# Tuning an antibody Fv against a nucleoside-diphosphate kinase

The target is a nucleoside-diphosphate kinase from the Parcubacteria group.

Target sequence (its residues carry no prefix): MNKQVHLERTLVLLKPDAIHRGIVGEILHRFERVGAKMTGLKLLVSERDTAMKHYGEDLARRRGEVVRQRMIAMLTSGSIIAIVFEGVDMVEVARKLVGATEPKNAVPGTIRGDFAHVSYRYADEKGIGIFNLIHASASPEEAEAEIAVWFKQEELVIHNPDYTHYTLREED

Starting Fv (heavy chain H: and light chain L:, each numbered sequentially): VH: EVQLLESGGGLVQPGGSLRLSCAASGFTFSNHDMSWVRQAPGKGLEWVSAILSGINIIYYADSVKGRFTISRDNSKNTLYLQMNSLRDEDTAVYYCAKISYIRMTLIFADWGQGTLVTVSS VL: DIQMTQSPSSLSASVGDRVTITCQASQDISKNVNWYQQRPGKAPKLLIFEADSLYTGVPSRFSGSGSGTDFTFTISSLQPEDIATYYCQQVASSATTFGQGTKLEIK

This is the structural model for those sequences.
């Protein structure tokens, strides 16, 4: 039973464009600077079954089956990095760090705003979907479901960085 | 500038066959999902088929399954529709359309001018 | 199959009028609806996507709303160049479908 601090987890996927551009370290640094605790990280090419669980029936309902199939194909077509971050309100914090889905509209200081400038118009011309670097879970419920898709419990590691005294007021 | 140019329409008897072509330019054809949409004279739009880029997924409307085959040749930037066992109700202007995705929403962003297929005895 | 029932089938209005066209899906499709304009003798042109988002370059007098099964397309102040047939499209299923169309004429 959580007694004192309810830490929230979120899933972050670094998409193939972030990896190919060699900006993984800069992206990870953004999360570490705000005191996010990394409890899982792996580099992989996704199995189709895993991608189908990540982009499941809820996506089909919200965006349609064709979009779902397209997203599954994109996710399985190259290397990705799956990451679990933990912290207070981490779902919302991660989404603020990431910035607007369209990089052209992402505010400077966000990952998408600082490292991408692609518009929907440009992406449409190239047929590549919008290059927006990163996926972050949209809600706490989605985050827990996505973590279970990408990580087994034994792949998650608990550690207490020296700075948790200053960021979380670590419990007794 | 996106350009889509359909060709291959014409007059054909019921039971006959035609192959439509759509020449594409102004975008990276091999990266884009493509579709055929038709419009019978004086009628509304009817989706016919779609082919997804880079994966083996093809969709057909029930009205054309088993009779029509969508295909593409990425080296020639050309989309095809092979129409067999044609019926009177297949008479229509056939449009080639480029599928795009904006904020994970499927749209038909660009359309050709269409090519007329007339099926009559 | 998801059916899109569009109404009215035709409509006459004066320049400056507010015009409303509706589309009803046979099942819940969330916001998976697009709206197209087709001028006589021309190919369709996208106006609205995701039920209520304006496509690039489309005048702001065009708008859309709705979610679930009931969708509305509005022209806030009709212009002479808006003479066309308008179509809704569901993109929820792999077999996308269009409404029957609404022919708009100006009096």
């Amino acid at each position: 039973m959580n007694k004192q601090v309810h830490l929230e987890r979120t899933l972050v996927l670094l998409k193939p464009d972030a990896i190919h551009r060699g900006i993984v370290g800069e992206i990870l640094h953004r999360f570490e600077r705000v005191g996010a605790k990394m409890t899982g990280l792996k580099l992989l090419v996704s199995e189709r079954d895993t991608a189908m669980k990540h982009y499941g029936e809820d996506l089909a309902r919200r965006r349609g089956e064709v979009v779902r199939q397209r997203m599954i194909a994109m996710l399985t077509s190259g290397s990705i990095i799956a990451i679990v971050f933990e912290g207070v309100d981490m779902v919302e914090v991660a989404r603020k760090l990431v910035g607007a889905t369209e990089p052209k509209n992402a505010v400077p200081g966000t990952i998408r705003g600082d490292f991408a400038h692609v518009s929907y118009r440009y992406a449409d011309e190239k047929g590549i979907g919008i290059f927006n670097l990163i996926h972050a879970s949209a809600s706490p419920e989605e985050a827990e479901a996505e973590i279970a898709v990408w990580f087994k419990q034994e792949e998650l590691v608990i550690h207490n960085p020296d700075y948790t005294h200053y960021t979380l007021r670590e419990e007794d | 500038e996106v350009q889509l140019l359909e060709s291959g329409g014409g007059l054909v008897q019921p039971g006959g066959s035609l192959r439509l072509s759509c020449a594409a330019s102004g975008f990276t054809f091999s990266n884009h999902d493509m579709s055929w949409v038709r419009q019978a004279p004086g009628k509304g739009l009817e989706w016919v088929s779609a082919i997804l880029s880079g994966i083996n997924i093809i969709y057909y409307a029930d009205s054309v399954k088993g009779r029509f085959t969508i295909s593409r040749d990425n080296s020639k930037n050309t989309l095809y529709l092979q129409m067999n066992s044609l019926r009177d109700e297949d008479t229509a202007v056939y449009y080639c359309a480029k599928i795009s995705y904006i904020r994970m929403t499927l749209i038909f962003a660009d359309w050709g001018q269409g090519t007329l297929v007339t099926v009559s005895s | 199959d998801i059916q899109m029932t569009q109404s009215p089938s035709s409509l006459s209005a004066s320049v400056g009028d507010r015009v409303t066209i509706t589309c009803q899906a046979s099942q819940d499709i969330s916001k998976n609806v697009n709206w197209y304009q087709q001028r006589p003798g021309k190919a369709p042109k996208l106006l609205i996507f995701e039920a209520d988002s304006l496509y690039t370059g489309v005048p702001s007098r065009f708008s859309g709303s709705g979610s679930g099964t009931d969708f509305t397309f509005t022209i806030s102040s009709l212009q002479p160049e808006d003479i066309a047939t308008y179509y809704c499209q569901q993109v929820a299923s792999s077999a996308t479908t269009f409404g029957q169309g609404t022919k708009l004429e100006i009096k």

All structures and binding changes here are computed predictions, not measurements.

## 1. H:L106Q

With H:L106Q, the model suggests the Fv may well bind just as before. H:Leu106 in CDR-H3 rests against the target's Val66, and glutamine keeps that contact, probably through the methylenes beneath its amide. The starting design remains the incumbent.

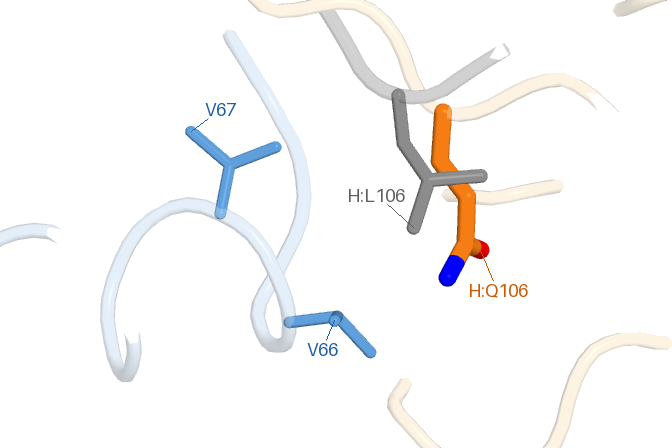
H:L106Q, with the old side chain in gray, the new one in orange and target residues Val66 and Val67 in blue. The close-ups each come from a single predicted structure, whose polar contacts are dashed; a bond that most other predictions lack is treated as absent in the text.

## 2. H:L106V

As a result of H:L106V, predicted affinity decreases. Valine still reaches Val66, but H:His32 loses its hydrogen bond to the Asp124 backbone, and H:Ser100 stops packing against Asp124. Since glutamine is tolerated, length or branching may matter more here than hydrophobicity. Leucine stays.

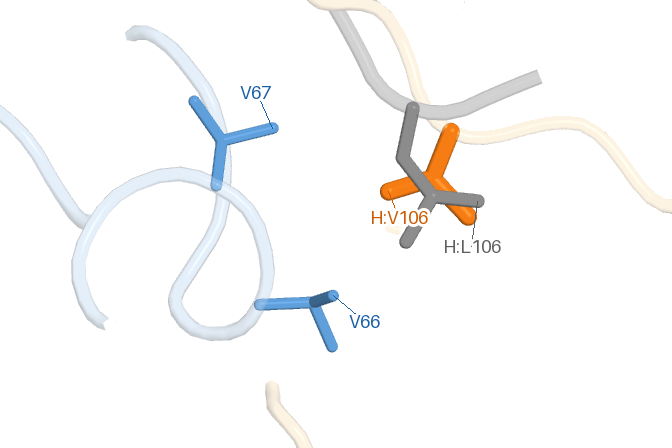
H:L106V beside target residues Val66 and Val67.

## 3. H:D33E + H:R103F

Here H:D33E + H:R103F sharply lowers predicted binding. In the incumbent, H:Asp33 in CDR-H1 forms a salt bridge with Arg70, while H:Arg103 in CDR-H3 lies against Tyr120 and hydrogen-bonds to Arg63 through its backbone. The variant cannot be placed reliably, so its contacts are unknown and neither substitution can be singled out. Both are dropped.

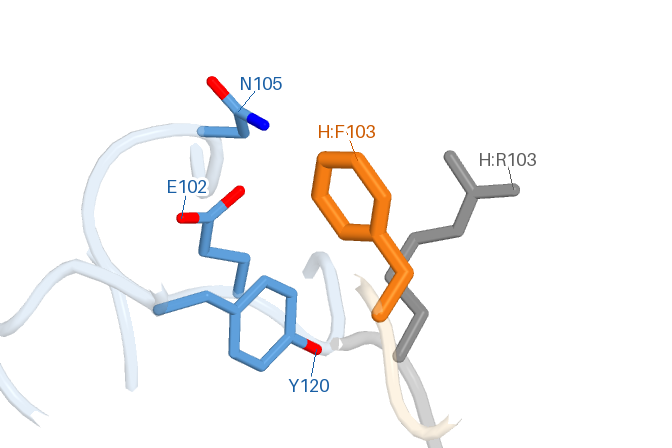
H:R103F with target residues Glu102, Asn105 and Tyr120.

## 4. H:L52E

The H:L52E variant is predicted to engage the target far less strongly than the incumbent does. H:Leu52 in CDR-H2 sits against Val66. No trustworthy pose emerges for glutamate, but pressing a carboxylate onto a nonpolar side chain would plausibly cost hydration for little return. Leucine is retained.

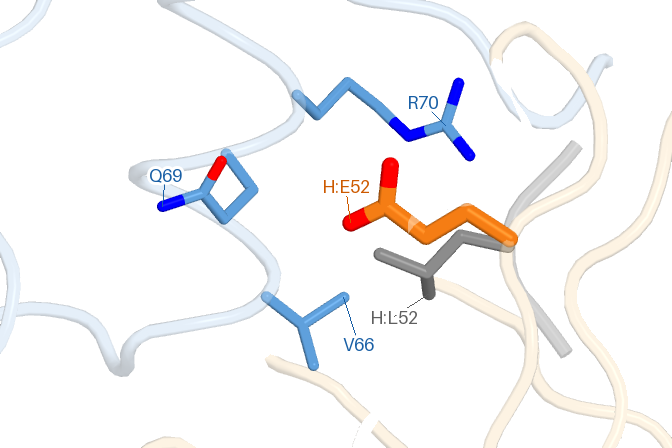
H:L52E with target residues Val66, Gln69 and Arg70.

## 5. H:Y101R + L:N32V

Honestly, the H:Y101R + L:N32V mutant looks like a wash in the prediction. H:Tyr101 in CDR-H3 leans on Val67 and Arg70; arginine instead bonds to the Gly127 backbone and brings positive charge near Arg70. In CDR-L1, valine keeps L:Asn32's contact with Arg63 but loses its hydrogen bonds to the Arg61 and Arg62 backbone.

Other losses include the H:Lys98 salt bridge to Asp124. The substitutions may offset each other, and neither is kept.

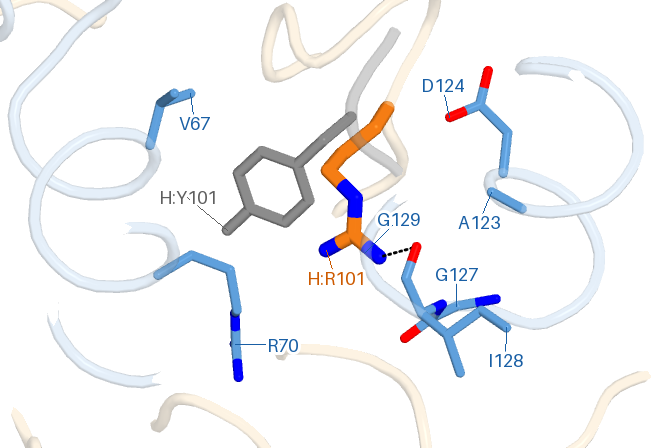
H:Y101R amid target residues including Val67, Arg70, Asp124 and Gly127.

## 6. H:R103N

Given H:R103N, the variant is expected to roughly equal the incumbent in binding. Asparagine preserves the backbone hydrogen bond to Arg63 and the packing against Tyr120, and adds a hydrogen bond to that tyrosine. The arginine's charge therefore seems dispensable, but the incumbent stands.

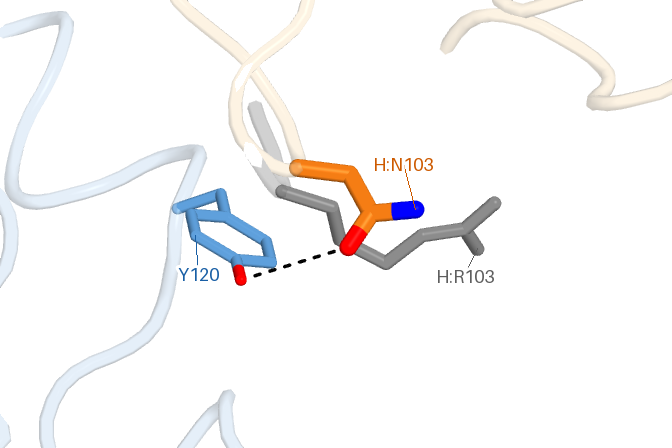
H:R103N next to target residue Tyr120.

## 7. H:L106P + L:I29V

With H:L106P + L:I29V, the Fv may well bind far less avidly, according to the model. H:Leu106 touches Val66, whereas L:Ile29 in CDR-L1 has no consistent target contact. Proline could distort CDR-H3, though with two substitutions and no reliable pose that is a guess. Neither carries forward.

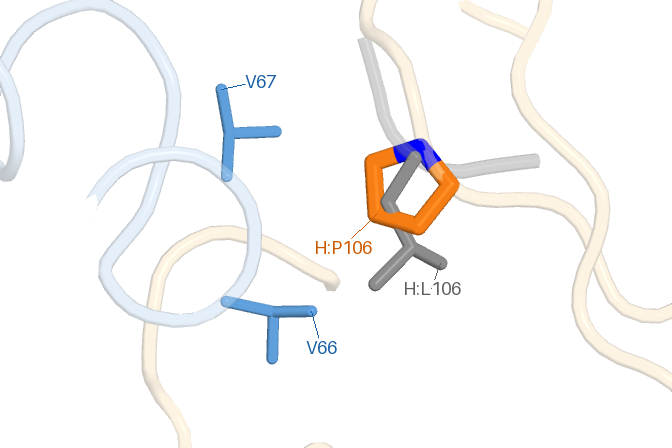
H:L106P with target residues Val66 and Val67.

## 8. H:D33Y

As a result of H:D33Y, computed affinity decreases steeply. Tyrosine cannot replace aspartate's salt bridge to Arg70, and the model finds no convincing placement. Both designs that alter H:Asp33 fare badly, which suggests a need for a short acid, although glutamate is not tested alone. Aspartate stays.

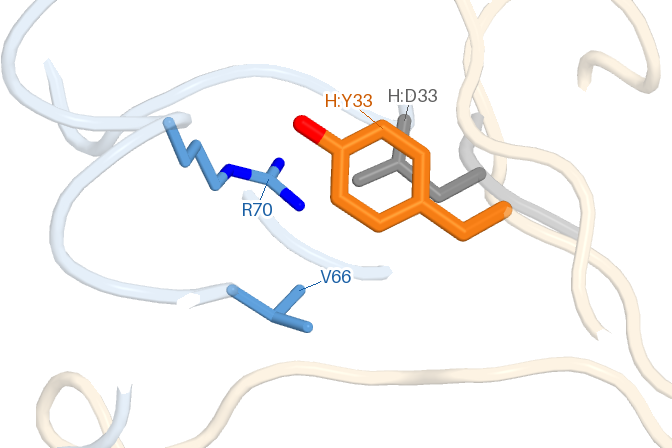
H:D33Y with target residues Val66 and Arg70.

## 9. H:Y101H

Here H:Y101H lowers modelled binding. Histidine gives up the packing against Val67 and Arg70, and bonds to Asp124 through its own backbone. L:Ser94 picks up Glu65, but the H:Lys98 salt bridge goes, along with packing by H:Asp33 and H:Ser100. The smaller ring may support its neighbours less well, and it is not kept.

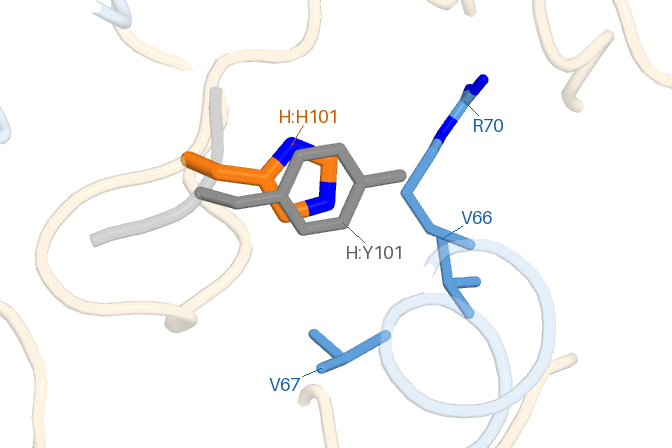
H:Y101H near target residues Val66, Val67 and Arg70.

## 10. H:Y59M + H:M104L

The H:Y59M + H:M104L variant is predicted to engage the target about as strongly as the incumbent does. In CDR-H2, methionine takes over tyrosine's contact with Val66. In CDR-H3, H:Met104 touches Leu59, Arg63 and Met71, while leucine touches Arg63 and Val67. Both sites appear to accept another hydrophobic group, and the incumbent is unchanged.

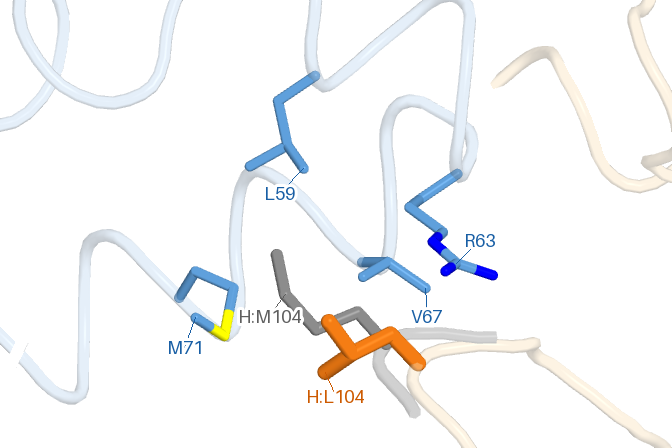
H:M104L with target residues Leu59, Arg63, Val67 and Met71.

## 11. L:N32L

Honestly, the L:N32L mutant looks like an improvement in predicted binding. Leucine forfeits asparagine's hydrogen bonds to the Arg61 and Arg62 backbone, but lies against Arg62 as well as Arg63. Arginines have long aliphatic stems, and covering them may be worth more than polar bonds that compete with water. This design becomes the incumbent.

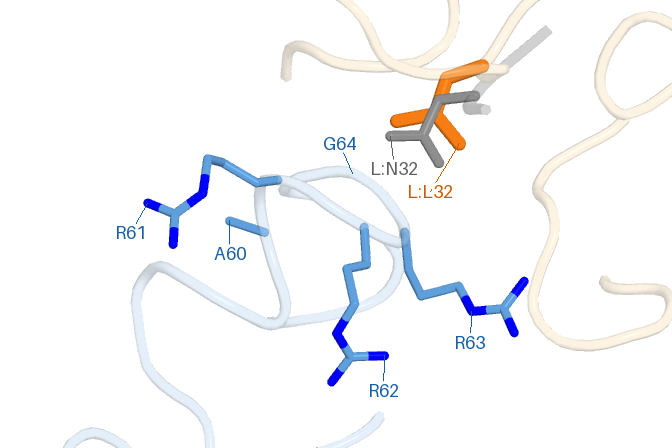
L:N32L alongside target residues Ala60 through Gly64.

## 12. H:H32N + H:I55N

Given H:H32N + H:I55N, the variant is expected to fall short of the incumbent in binding. H:His32 in CDR-H1 covers Gly127 and hydrogen-bonds to the Asp124 and Gly127 backbone, whereas asparagine only grazes Gly127. In CDR-H2, H:Ile55's packing against Ala73 dwindles to a brush with Arg48 and Ala73. Either loss could be responsible, and both substitutions are dropped.

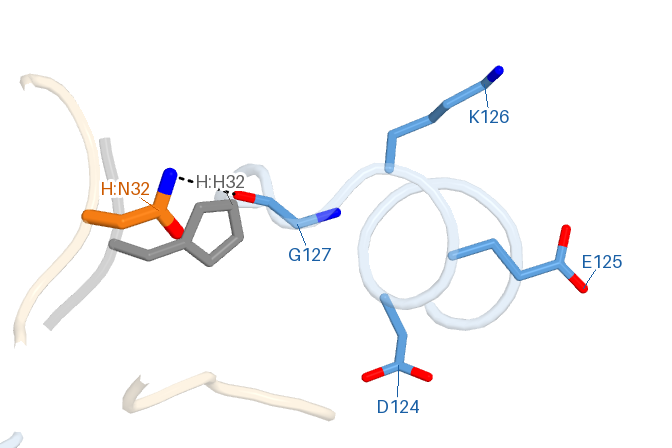
H:H32N with target residues Asp124 through Gly127.

## 13. H:N31G + L:L32Y

With H:N31G + L:L32Y, the modelled Fv may well bind less avidly. H:Asn31 in CDR-H1 bonds to the Lys126 backbone and rests on Gly127, which glycine hardly reaches. L:Tyr32 keeps leucine's contacts and adds a hydrogen bond to Arg63.

Packing also shifts elsewhere, with H:Leu52 and H:Tyr101 leaving Val66. The cost could come from either substitution, and neither is kept.

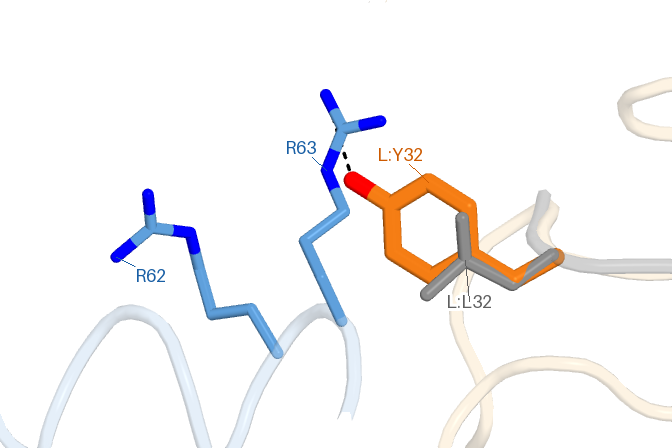
L:L32Y with target residues Arg62 and Arg63, the previous binder superimposed on the new pose.

## 14. H:M104E + L:L32N

As a result of H:M104E + L:L32N, predicted affinity decreases. Glutamate trades methionine's packing, now against Arg63, Val67 and Met71, for a salt bridge to Arg63. L:Asn32 recovers its original hydrogen bonds. That reversion undoes a favorable change, so glutamate's own effect is unclear, but its salt bridge does not make up the difference. The incumbent holds.

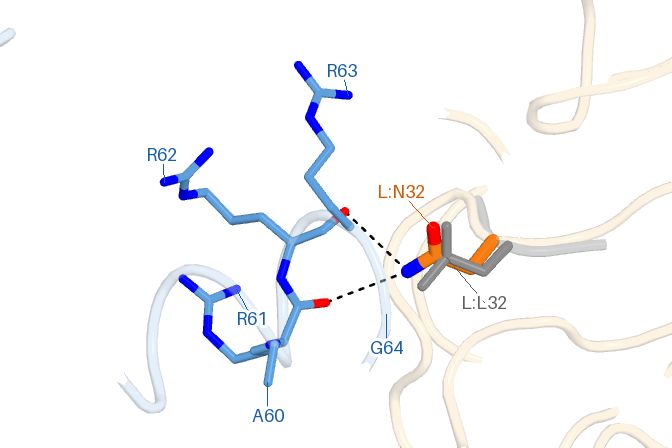
L:L32N alongside target residues Ala60 through Gly64.

## 15. H:H32F + H:T105I

Here H:H32F + H:T105I raises predicted binding. Phenylalanine loses histidine's hydrogen bonds but spreads over Lys126 as well as Gly127. In CDR-H3, H:Thr105 only skims Arg63, and isoleucine skims Arg62 and Arg63. Meanwhile, H:Tyr101 leaves Val66 and H:Arg103 loses its backbone bond to Arg63.

Broader ring packing is a plausible explanation, but neither substitution is tested alone. Both carry forward.

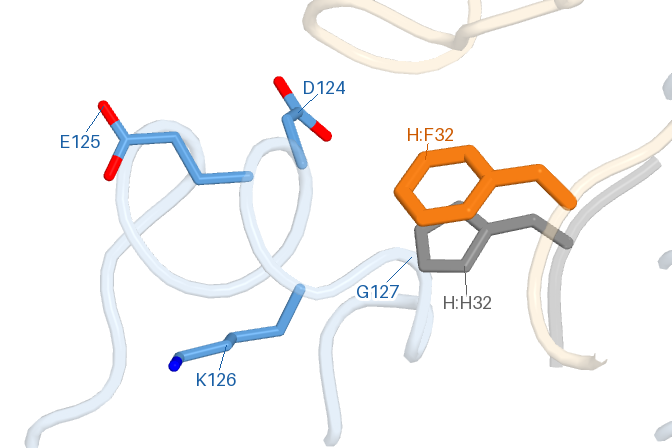
H:H32F with target residues Asp124 through Gly127.

## 16. H:S53A

The H:S53A variant is computed to engage the target about as strongly as the incumbent does. H:Ser53 in CDR-H2 hydrogen-bonds to Arg70 through its backbone, while alanine makes only glancing contact. That bond apparently contributes little, though serine stays.

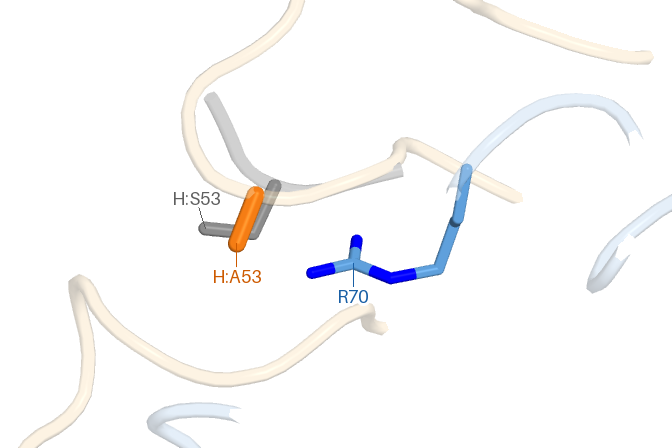
H:S53A beside target residue Arg70.

## What this target wants from a binder

The best overall is design 15, carrying H:H32F + H:T105I + L:N32L. It is predicted to bind far better than the start, with moderate confidence in its modelled interface.

Final sequence: VH: EVQLLESGGGLVQPGGSLRLSCAASGFTFSNFDMSWVRQAPGKGLEWVSAILSGINIIYYADSVKGRFTISRDNSKNTLYLQMNSLRDEDTAVYYCAKISYIRMILIFADWGQGTLVTVSS VL: DIQMTQSPSSLSASVGDRVTITCQASQDISKLVNWYQQRPGKAPKLLIFEADSLYTGVPSRFSGSGSGTDFTFTISSLQPEDIATYYCQQVASSATTFGQGTKLEIK

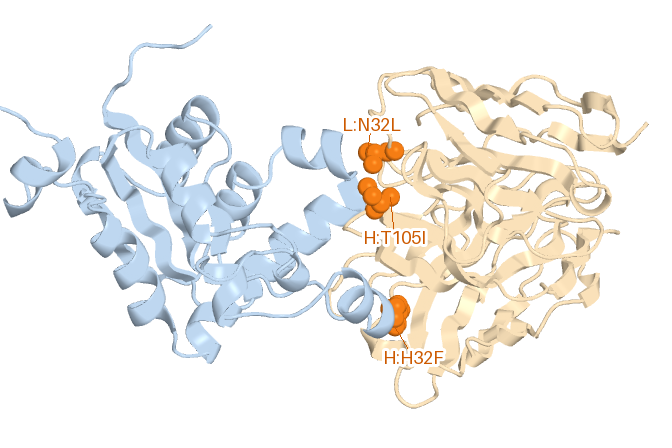
The final complex, with the target in pale blue, the binder in pale orange and side chains that differ from the start as orange spheres.

The predictions favor a short acid, H:Asp33, paired with Arg70 and surrounded by nonpolar packing. H:Leu52 and H:Leu106 meet Val66, H:Tyr101 covers Val67 and Arg70, and H:Met104 reaches Arg63, Val67 and Met71. There is some latitude, since H:Gln106, H:Asn103 and H:Ala53 are each tolerated.

On either side, they favor hydrophobic coverage over hydrogen bonds to the target's backbone. The clearest case is L:Leu32 against Arg62 and Arg63. H:Phe32 over Lys126 and Gly127 fits the same pattern, though it is only seen together with H:Ile105.

They argue against an acid replacing H:Leu52, tyrosine replacing H:Asp33, valine replacing H:Leu106 and histidine replacing H:Tyr101. Less certainly, because the evidence comes from paired substitutions, they favor keeping H:Asn31 and H:Ile55 and avoiding proline in place of H:Leu106.